The target was a CENP-V/GFA domain-containing protein.

Target sequence: MEYQGSCHCGRIAFTVQAGAPISDVIDCNCSMCRRRGSLLWFAPREAFQLSTDPADVATYHFNKAHIDHHHCRECGIAPYSEAVDPRSGMPMVAVNVRCVPAVDLATLAVTSYDGAAL

Starting binder sequence: GHHGGGDDDEPADLEFVNFLMHYLIHMLQMKARRGTIEELRELKEEAKKRLREHFSKKDEELYKKHAKEFDELVEKLEEKVRERDQ

This is the structural model for those sequences.
């Protein structure tokens, strides 16, 4: 199943391939997530296809910089983050489903995760 | 072993651990959609092993706190699997 998403101005545009309808997301209360208000859906990086000019993507890092926190350089919306597991080499993506219009937010099963306790 | 000396005492990268936790939680949720309870429990143990790699011995209690999330999640997912199979 293919979903389309974007930032607000459309400069960041992407598709995701989901094996089933997107219904389970994570609401994390860590310092980054609580400020962004993201509802996160995770997948192997290969499920995510960016159609955006790289110049329109800004990236924020902190701590050991293992996670690329991407946002639109123009409108500031943060549609996705990505990381490579430093132990296994596995590439992963986190998608903010608030940026995916076909997802009905009211139908989501939201898992709260206490990231602030980290 | 002795190979785990001072280099093994580095604090866990908790930002990455949080990201990995979310990814592994999603994998467990997907397994519960079509898999068996035994497959789900096996994936839970594999997820704990994957998570362990990111914690030193001095972070044992923090590892246990995160690993407990998988136990709690899988209990809920097992209920869903039983309902699906009825």
């Amino acid at each position: 199943m293919e979903y389309q998403g974007s930032c607000h101005c459309g400069r960041i545009a992407f598709t995701v391939q989901a094996g089933a309808p997107i219904s389970d997301v994570i609401d994390c209360n860590c310092s980054m997530c609580r400020r962004r208000g993201s509802l996160l859906w995770f997948a192997p990086r290969e499920a995510f296809q960016l159609s955006t000019d790289p110049a329109d993507v800004a990236t924020y890092h902190f701590n050991k910089a293992h996670i690329d926190h991407h946002h639109c350089r123009e409108c500031g919306i943060a549609p996705y983050s990505e990381a490579v597991d430093p132990r296994s080499g596995m590439p992963m993506v986190a998608v903010n489903v608030r940026c995916v219009p076909a997802v009905d937010l009211a139908t989501l099963a939201v898992t709260s995760y206490d990231g602030a306790a980290l | 072993g002795h190979h785990g000396g001072g280099d093994d005492d580095e604090p866990a990268d908790l930002e990455f651990v949080n990201f990995l936790m979310h990814y592994l939680i999603h994998m467990l949720q997907m397994k519960a959609r079509r898999g068996t309870i035994e497959e789900l429990r096996e994936l839970k143990e594999e997820a704990k092993k994957r998570l362990r790699e990111h914690f030193s011995k001095k972070d044992e209690e923090l590892y246990k706190k995160h690993a407990k999330e998988f136990d709690e999640l899988v209990e809920k997912l097992e209920e869903k699997v039983r309902e699906r199979d009825q």

All structures and binding outcomes described here were predicted by computation, and none was measured in an assay.

## Mutant 1: Asn18Ser + Phe19Val

Asn18Ser + Phe19Val, in the binder's first helix, was predicted to bind far more weakly than the starting design, which remained the current lead. Binder Phe19 had occupied a largely hydrophobic patch that included target Phe42, Ile67, Ala83, Met92 and Ala94, while Asn18 had rested against target Leu118. The mutant could not be placed reliably on the target. Loss of the aromatic ring was the likelier cause, although the two mutations were not separated.

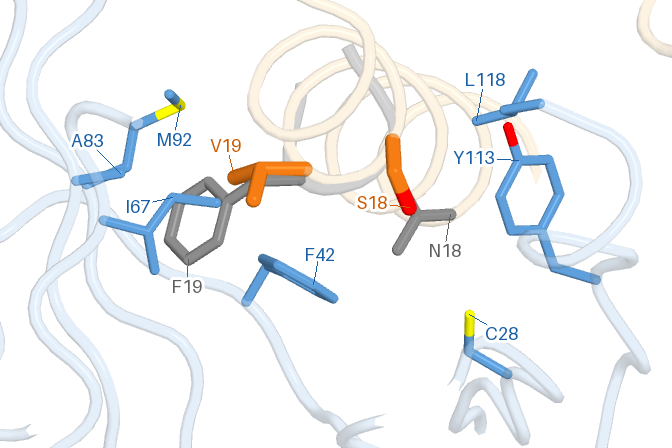
Asn18Ser + Phe19Val near target Phe42, Ile67, Met92 and Leu118, with old side chains in gray, new ones in orange and target residues in blue. The close-ups each come from a single predicted structure, whose polar contacts are dashed; the discussion ignores those that don't recur across predictions.

## Mutant 2: His54Tyr

His54Tyr, in the second helix, was inferior by the score and was not kept. The histidine had hydrogen-bonded to target Asp85 and lain against Pro86 and Arg87. Tyrosine preserved these interactions and added a hydrogen bond to the backbone of target Arg87, so the contacts did not explain the decline.

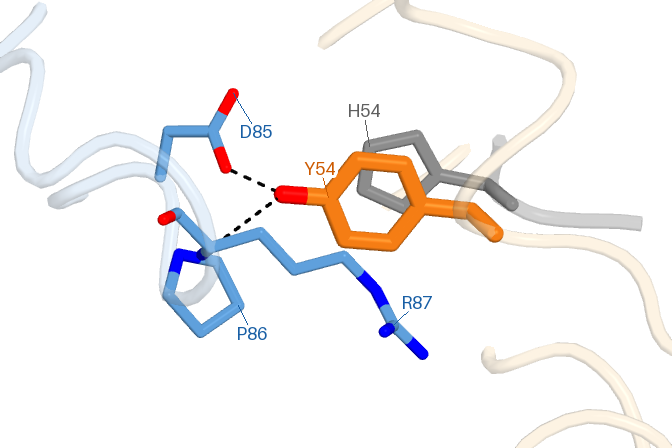
His54Tyr beside target Asp85, Pro86 and Arg87.

## Mutant 3: Glu53Met

The neighbouring mutation Glu53Met was predicted to bind more tightly and became the current lead. Glutamate had been linked to target Arg87 by a backbone hydrogen bond, whereas methionine lay along both Arg87 and Ser88. Binder Phe16 also gained contact with target Ile67. A flexible, nonpolar side chain may have suited this target loop by covering the aliphatic part of the arginine.

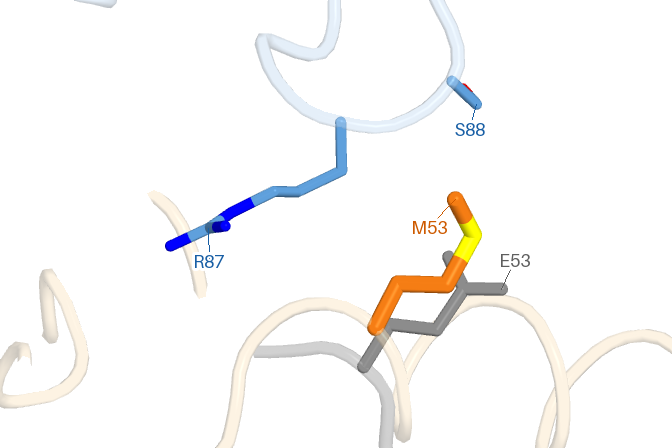
Glu53Met with target Arg87 and Ser88.

## Mutant 4: Phe19Met

Phe19Met weakened predicted binding and was discarded. Methionine still reached target Phe42, Ile67 and Ala83, but no longer Met92 or Ala94, and binder Tyr23 lost target Ala43. New contacts made by binder His26 and Met27 did not compensate. Hydrophobicity alone therefore seemed insufficient, probably because a broad ring filled this patch better than a slender chain.

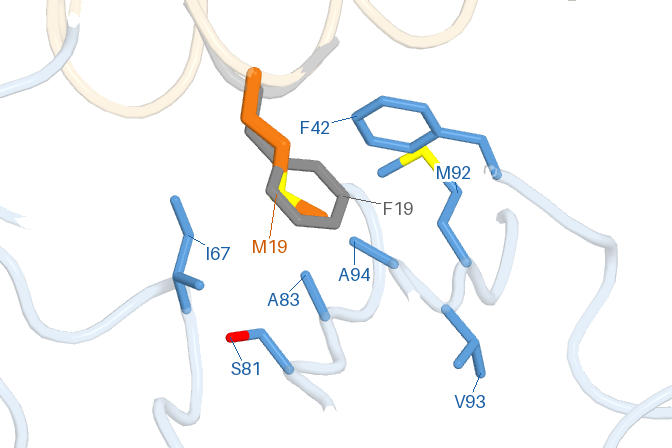
Phe19Met among target Phe42, Ile67, Ala83, Met92 and Ala94.

## Mutant 5: Asp13Gln + Met53Glu

By the score, Asp13Gln + Met53Glu was far inferior to the current lead, which was retained. Binder Asp13, in the loop before the first helix, had touched target Lys64 and hydrogen-bonded to His66, but glutamine found no stable partner. Restoring glutamate at binder position 53 gave up the contact with target Ser88. Because the decline exceeded the earlier gain from Glu53Met, disengagement of residue 13 probably contributed as well.

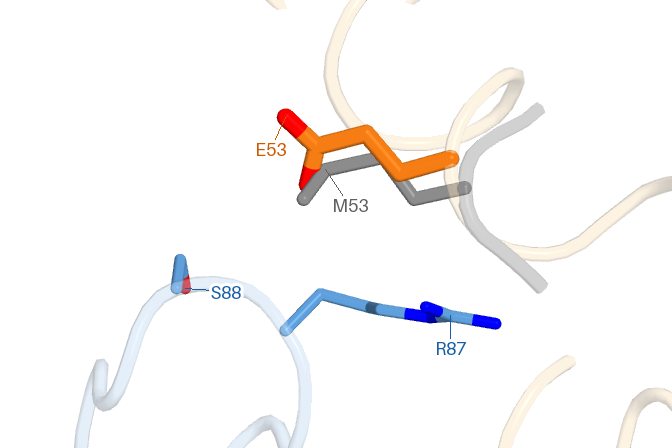
Met53Glu next to target Arg87 and Ser88.

## Mutant 6: Lys65Met

Lys65Met, in the third helix, left predicted binding essentially unchanged and was not adopted. Both residues leaned on target Leu118. The methylene groups of lysine presumably already supplied the nonpolar surface that this contact could use.

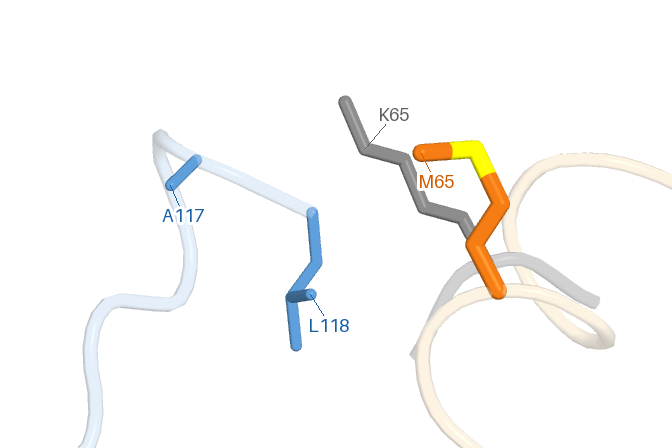
Lys65Met near target Ala117 and Leu118.

## Mutant 7: His54Trp

With His54Trp, the binder was predicted to bind far more weakly, and histidine was retained. Tryptophan kept the hydrogen bond to target Asp85 and the contacts with Pro86 and Arg87, and extended to target His66. Binder Asp13 also gained a hydrogen bond to target Asn63. These contacts gave no reason for the loss, although the result, taken with His54Tyr, suggested that larger rings were poorly accommodated here.

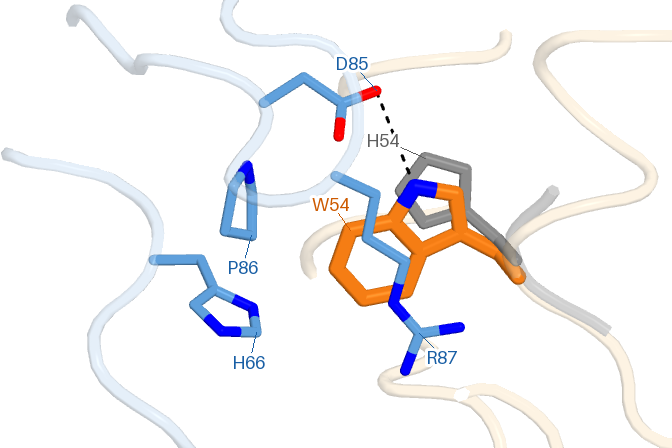
His54Trp with target His66, Asp85, Pro86 and Arg87.

## Mutant 8: Asp7Lys + His66Asn

Asp7Lys + His66Asn was level with the current lead by the score and did not replace it. Binder Asp7, in the N-terminal loop, had lacked a persistent contact, and lysine only grazed target Arg87. In the third helix, binder His66 had rested on target Leu118, whereas asparagine merely brushed Leu118 and Tyr113. Unless their effects cancelled, both positions appeared peripheral.

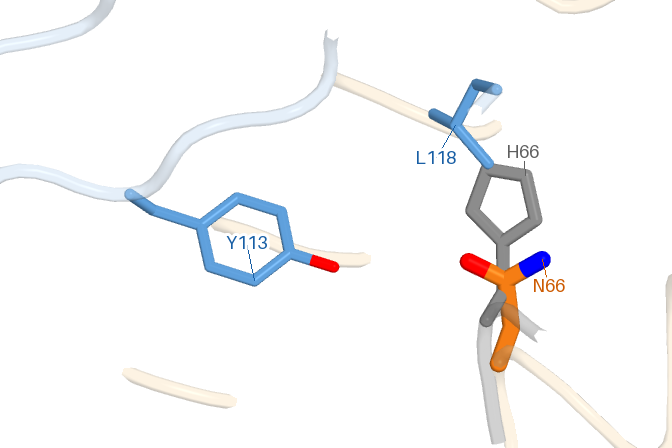
Binder His66Asn beside target Tyr113 and Leu118.

## Mutant 9: Asp7Glu + Phe16Val

Predicted binding was much weaker for Asp7Glu + Phe16Val, which was rejected. Binder Phe16, in the first helix, had spanned target His66, Ile67, Ala83, Asp85, Pro86 and Met92, and valine retained only His66 and Pro86. The new glutamate made just a glancing contact with target Arg87. The short, branched valine probably left much of the site uncovered, although its effect was not isolated.

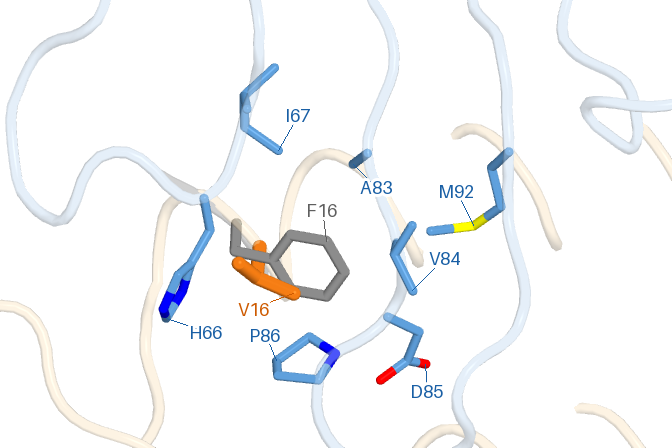
Phe16Val among target His66, Ile67, Ala83, Pro86 and Met92.

## Mutant 10: Asn18Gly

Asn18Gly proved inferior by the score and was dropped. In the current lead, the asparagine had only skimmed target Cys28, Cys30, Tyr113 and Gly115, and glycine made similarly faint contact with Tyr113 and Leu118. So small a change in contacts explained little. Glycine favors backbone flexibility and may have destabilized the helix that carried binder Phe16 and Phe19.

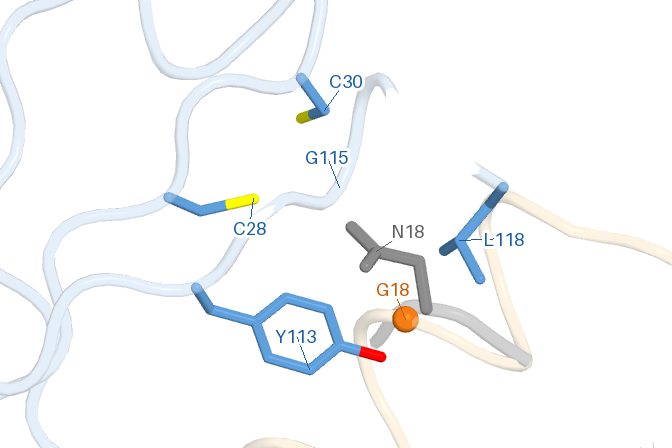
Asn18Gly near target Cys28, Cys30, Tyr113, Gly115 and Leu118.

## Mutant 11: His22Met + Glu61Asp

His22Met + Glu61Asp was superior by the score, and both mutations joined Glu53Met in the current lead. In the first helix, methionine kept the histidine's contacts with target Ile26, Cys28, Phe42 and Tyr113 and also reached Leu40. Nearby, binder Leu14 met target Leu118, and binder Asn18 formed a hydrogen bond to target Tyr113. Binder residue 61, in the third helix, had no lasting target contact in either form. The gain plausibly came from replacing a polar ring with a pliable nonpolar chain in a hydrophobic site, but neither mutation was tested alone.

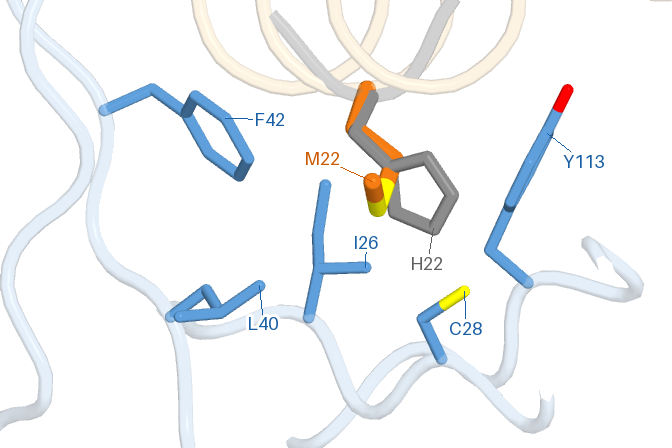
His22Met among target Ile26, Cys28, Leu40, Phe42 and Tyr113.

## Mutant 12: Phe16Arg + Glu69Lys

Phe16Arg + Glu69Lys was predicted to bind more weakly and was not carried forward. Arginine hydrogen-bonded to target His66 and touched Pro86, but relinquished Ala83, Asp85 and Met92. Binder Met53 and His54 also lost contact with target Ser88 and Arg87, respectively. In the third helix, Glu69Lys removed only a marginal contact with target Tyr113. As with valine, loss of the phenyl ring at position 16 was the probable cause, though again a second mutation was present.

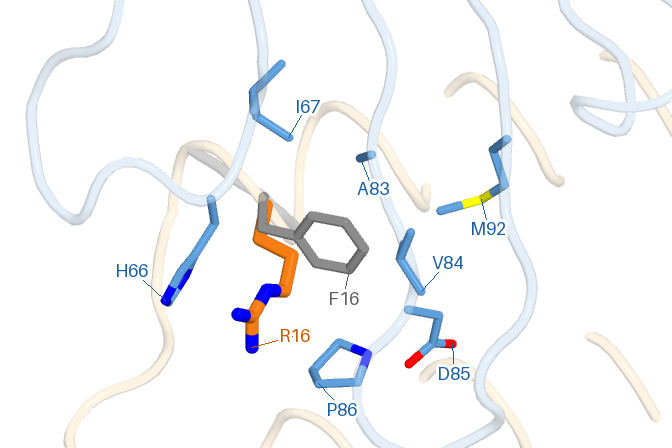
Phe16Arg with target His66, Ala83, Asp85, Pro86 and Met92.

## Mutant 13: Met22Leu + Ile25Trp

The first-helix pair Met22Leu + Ile25Trp was inferior by the score, so the current lead stood. Leucine failed to reach target Leu40, and tryptophan kept the isoleucine's contact with target Tyr113 but lost Ile26. Binder Leu14 and Asn18 also gave up their recently gained interactions. Since both replacements were hydrophobic, side-chain shape seemed to matter, although the loss could not be assigned to either one.

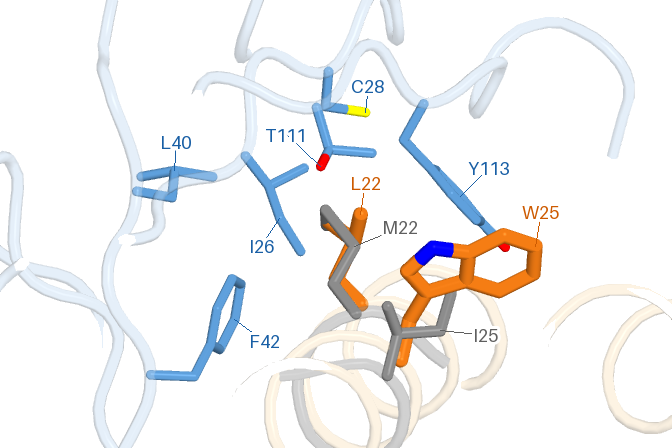
Met22Leu + Ile25Trp beside target Ile26, Leu40, Phe42 and Tyr113.

## Mutant 14: Phe19Trp

Phe19Trp was predicted to bind about as tightly as the current lead and was not adopted. Tryptophan maintained the contacts of phenylalanine, added target Val93 and hydrogen-bonded to target Ser81. Elsewhere, some contacts were gained and others lost. In contrast to methionine, this second aromatic residue still covered target Met92 and Ala94, supporting the inference that the patch favored a ring.

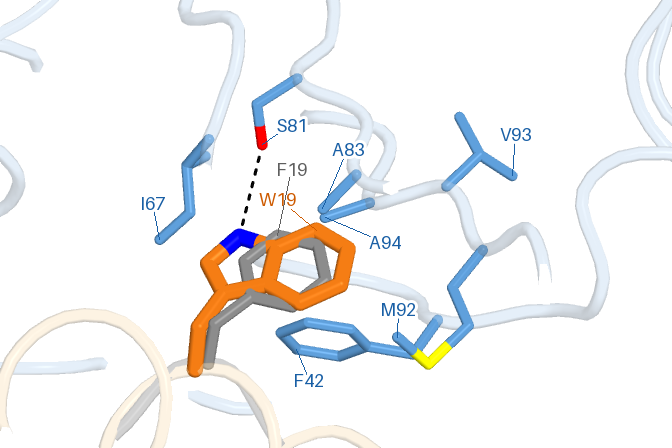
Phe19Trp among target Phe42, Ile67, Ser81, Met92 and Ala94.

## Mutant 15: Met30Ile + Arg34Gln

Met30Ile + Arg34Gln made no appreciable difference by the score, and neither mutation was kept. Isoleucine lost the methionine's contact with target Asp24. The arginine had lightly touched target Gly19 and Ala20, and glutamine grazed only the latter. These positions late in the first helix appeared to contribute little.

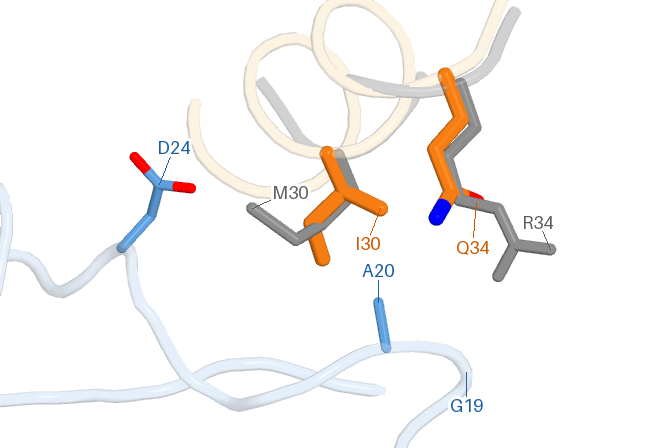
Met30Ile + Arg34Gln near target Gly19, Ala20 and Asp24.

## Mutant 16: Asp13Thr

Asp13Thr was comparable in predicted binding to the current lead, which stayed in place. Threonine lost the aspartate's hydrogen bonds to target Asn63 and His66 but remained against Lys64 and His66. Given that glutamine had disengaged altogether, staying in contact with this target loop may have mattered more than charge or hydrogen bonding.

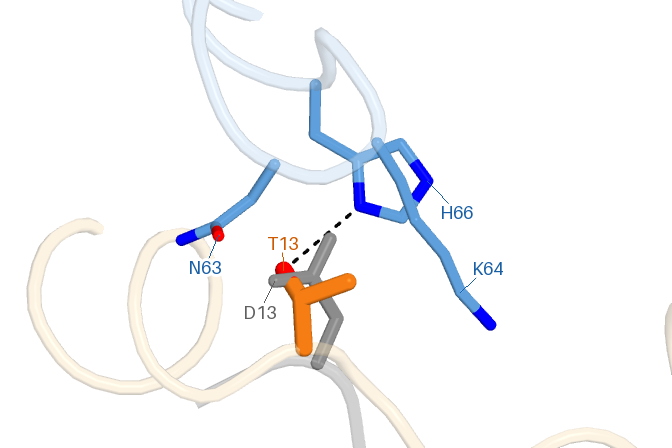
Asp13Thr beside target Asn63, Lys64 and His66.

## The final design and the preferences of the target

The best design overall was mutant 11, which carried His22Met + Glu53Met + Glu61Asp relative to the starting binder. It was far superior to that binder by the score, and its interface was predicted with confidence.

Final binder sequence: GHHGGGDDDEPADLEFVNFLMMYLIHMLQMKARRGTIEELRELKEEAKKRLRMHFSKKDEDLYKKHAKEFDELVEKLEEKVRERDQ

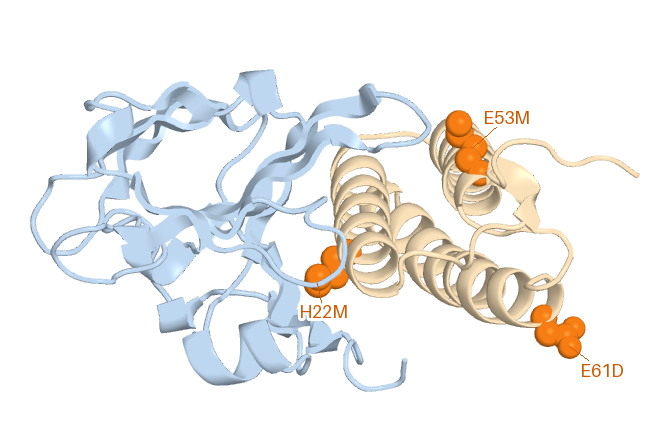
The final complex, with the target in pale blue, the binder in pale orange and the side chains introduced by His22Met + Glu53Met + Glu61Asp as orange spheres.

The predictions favored a binder whose first helix presented a hydrophobic face to the target's strands. Position 19 was best served by phenylalanine or tryptophan over target Phe42, Ile67, Met92 and Ala94. On the less direct evidence of double mutants, position 16 favored phenylalanine, position 22 a methionine able to reach target Leu40, and position 25 isoleucine over tryptophan. In the second helix, Met53 and His54 were the preferred partners for the target segment from Asp85 to Ser88.

Polar contacts bordered this core. Binder position 13 accepted aspartate or threonine against target Lys64 and His66. Binder Glu15, His26 and Gln29 hydrogen-bonded to target His69, the Phe42 backbone and Thr111, respectively, and binder Arg33 formed a salt bridge with target Asp24, though none of these four was varied. The predictions disfavored the non-aromatic replacements tried at binder positions 16 and 19, glycine at 18, and larger rings at 54, even when those rings added contacts.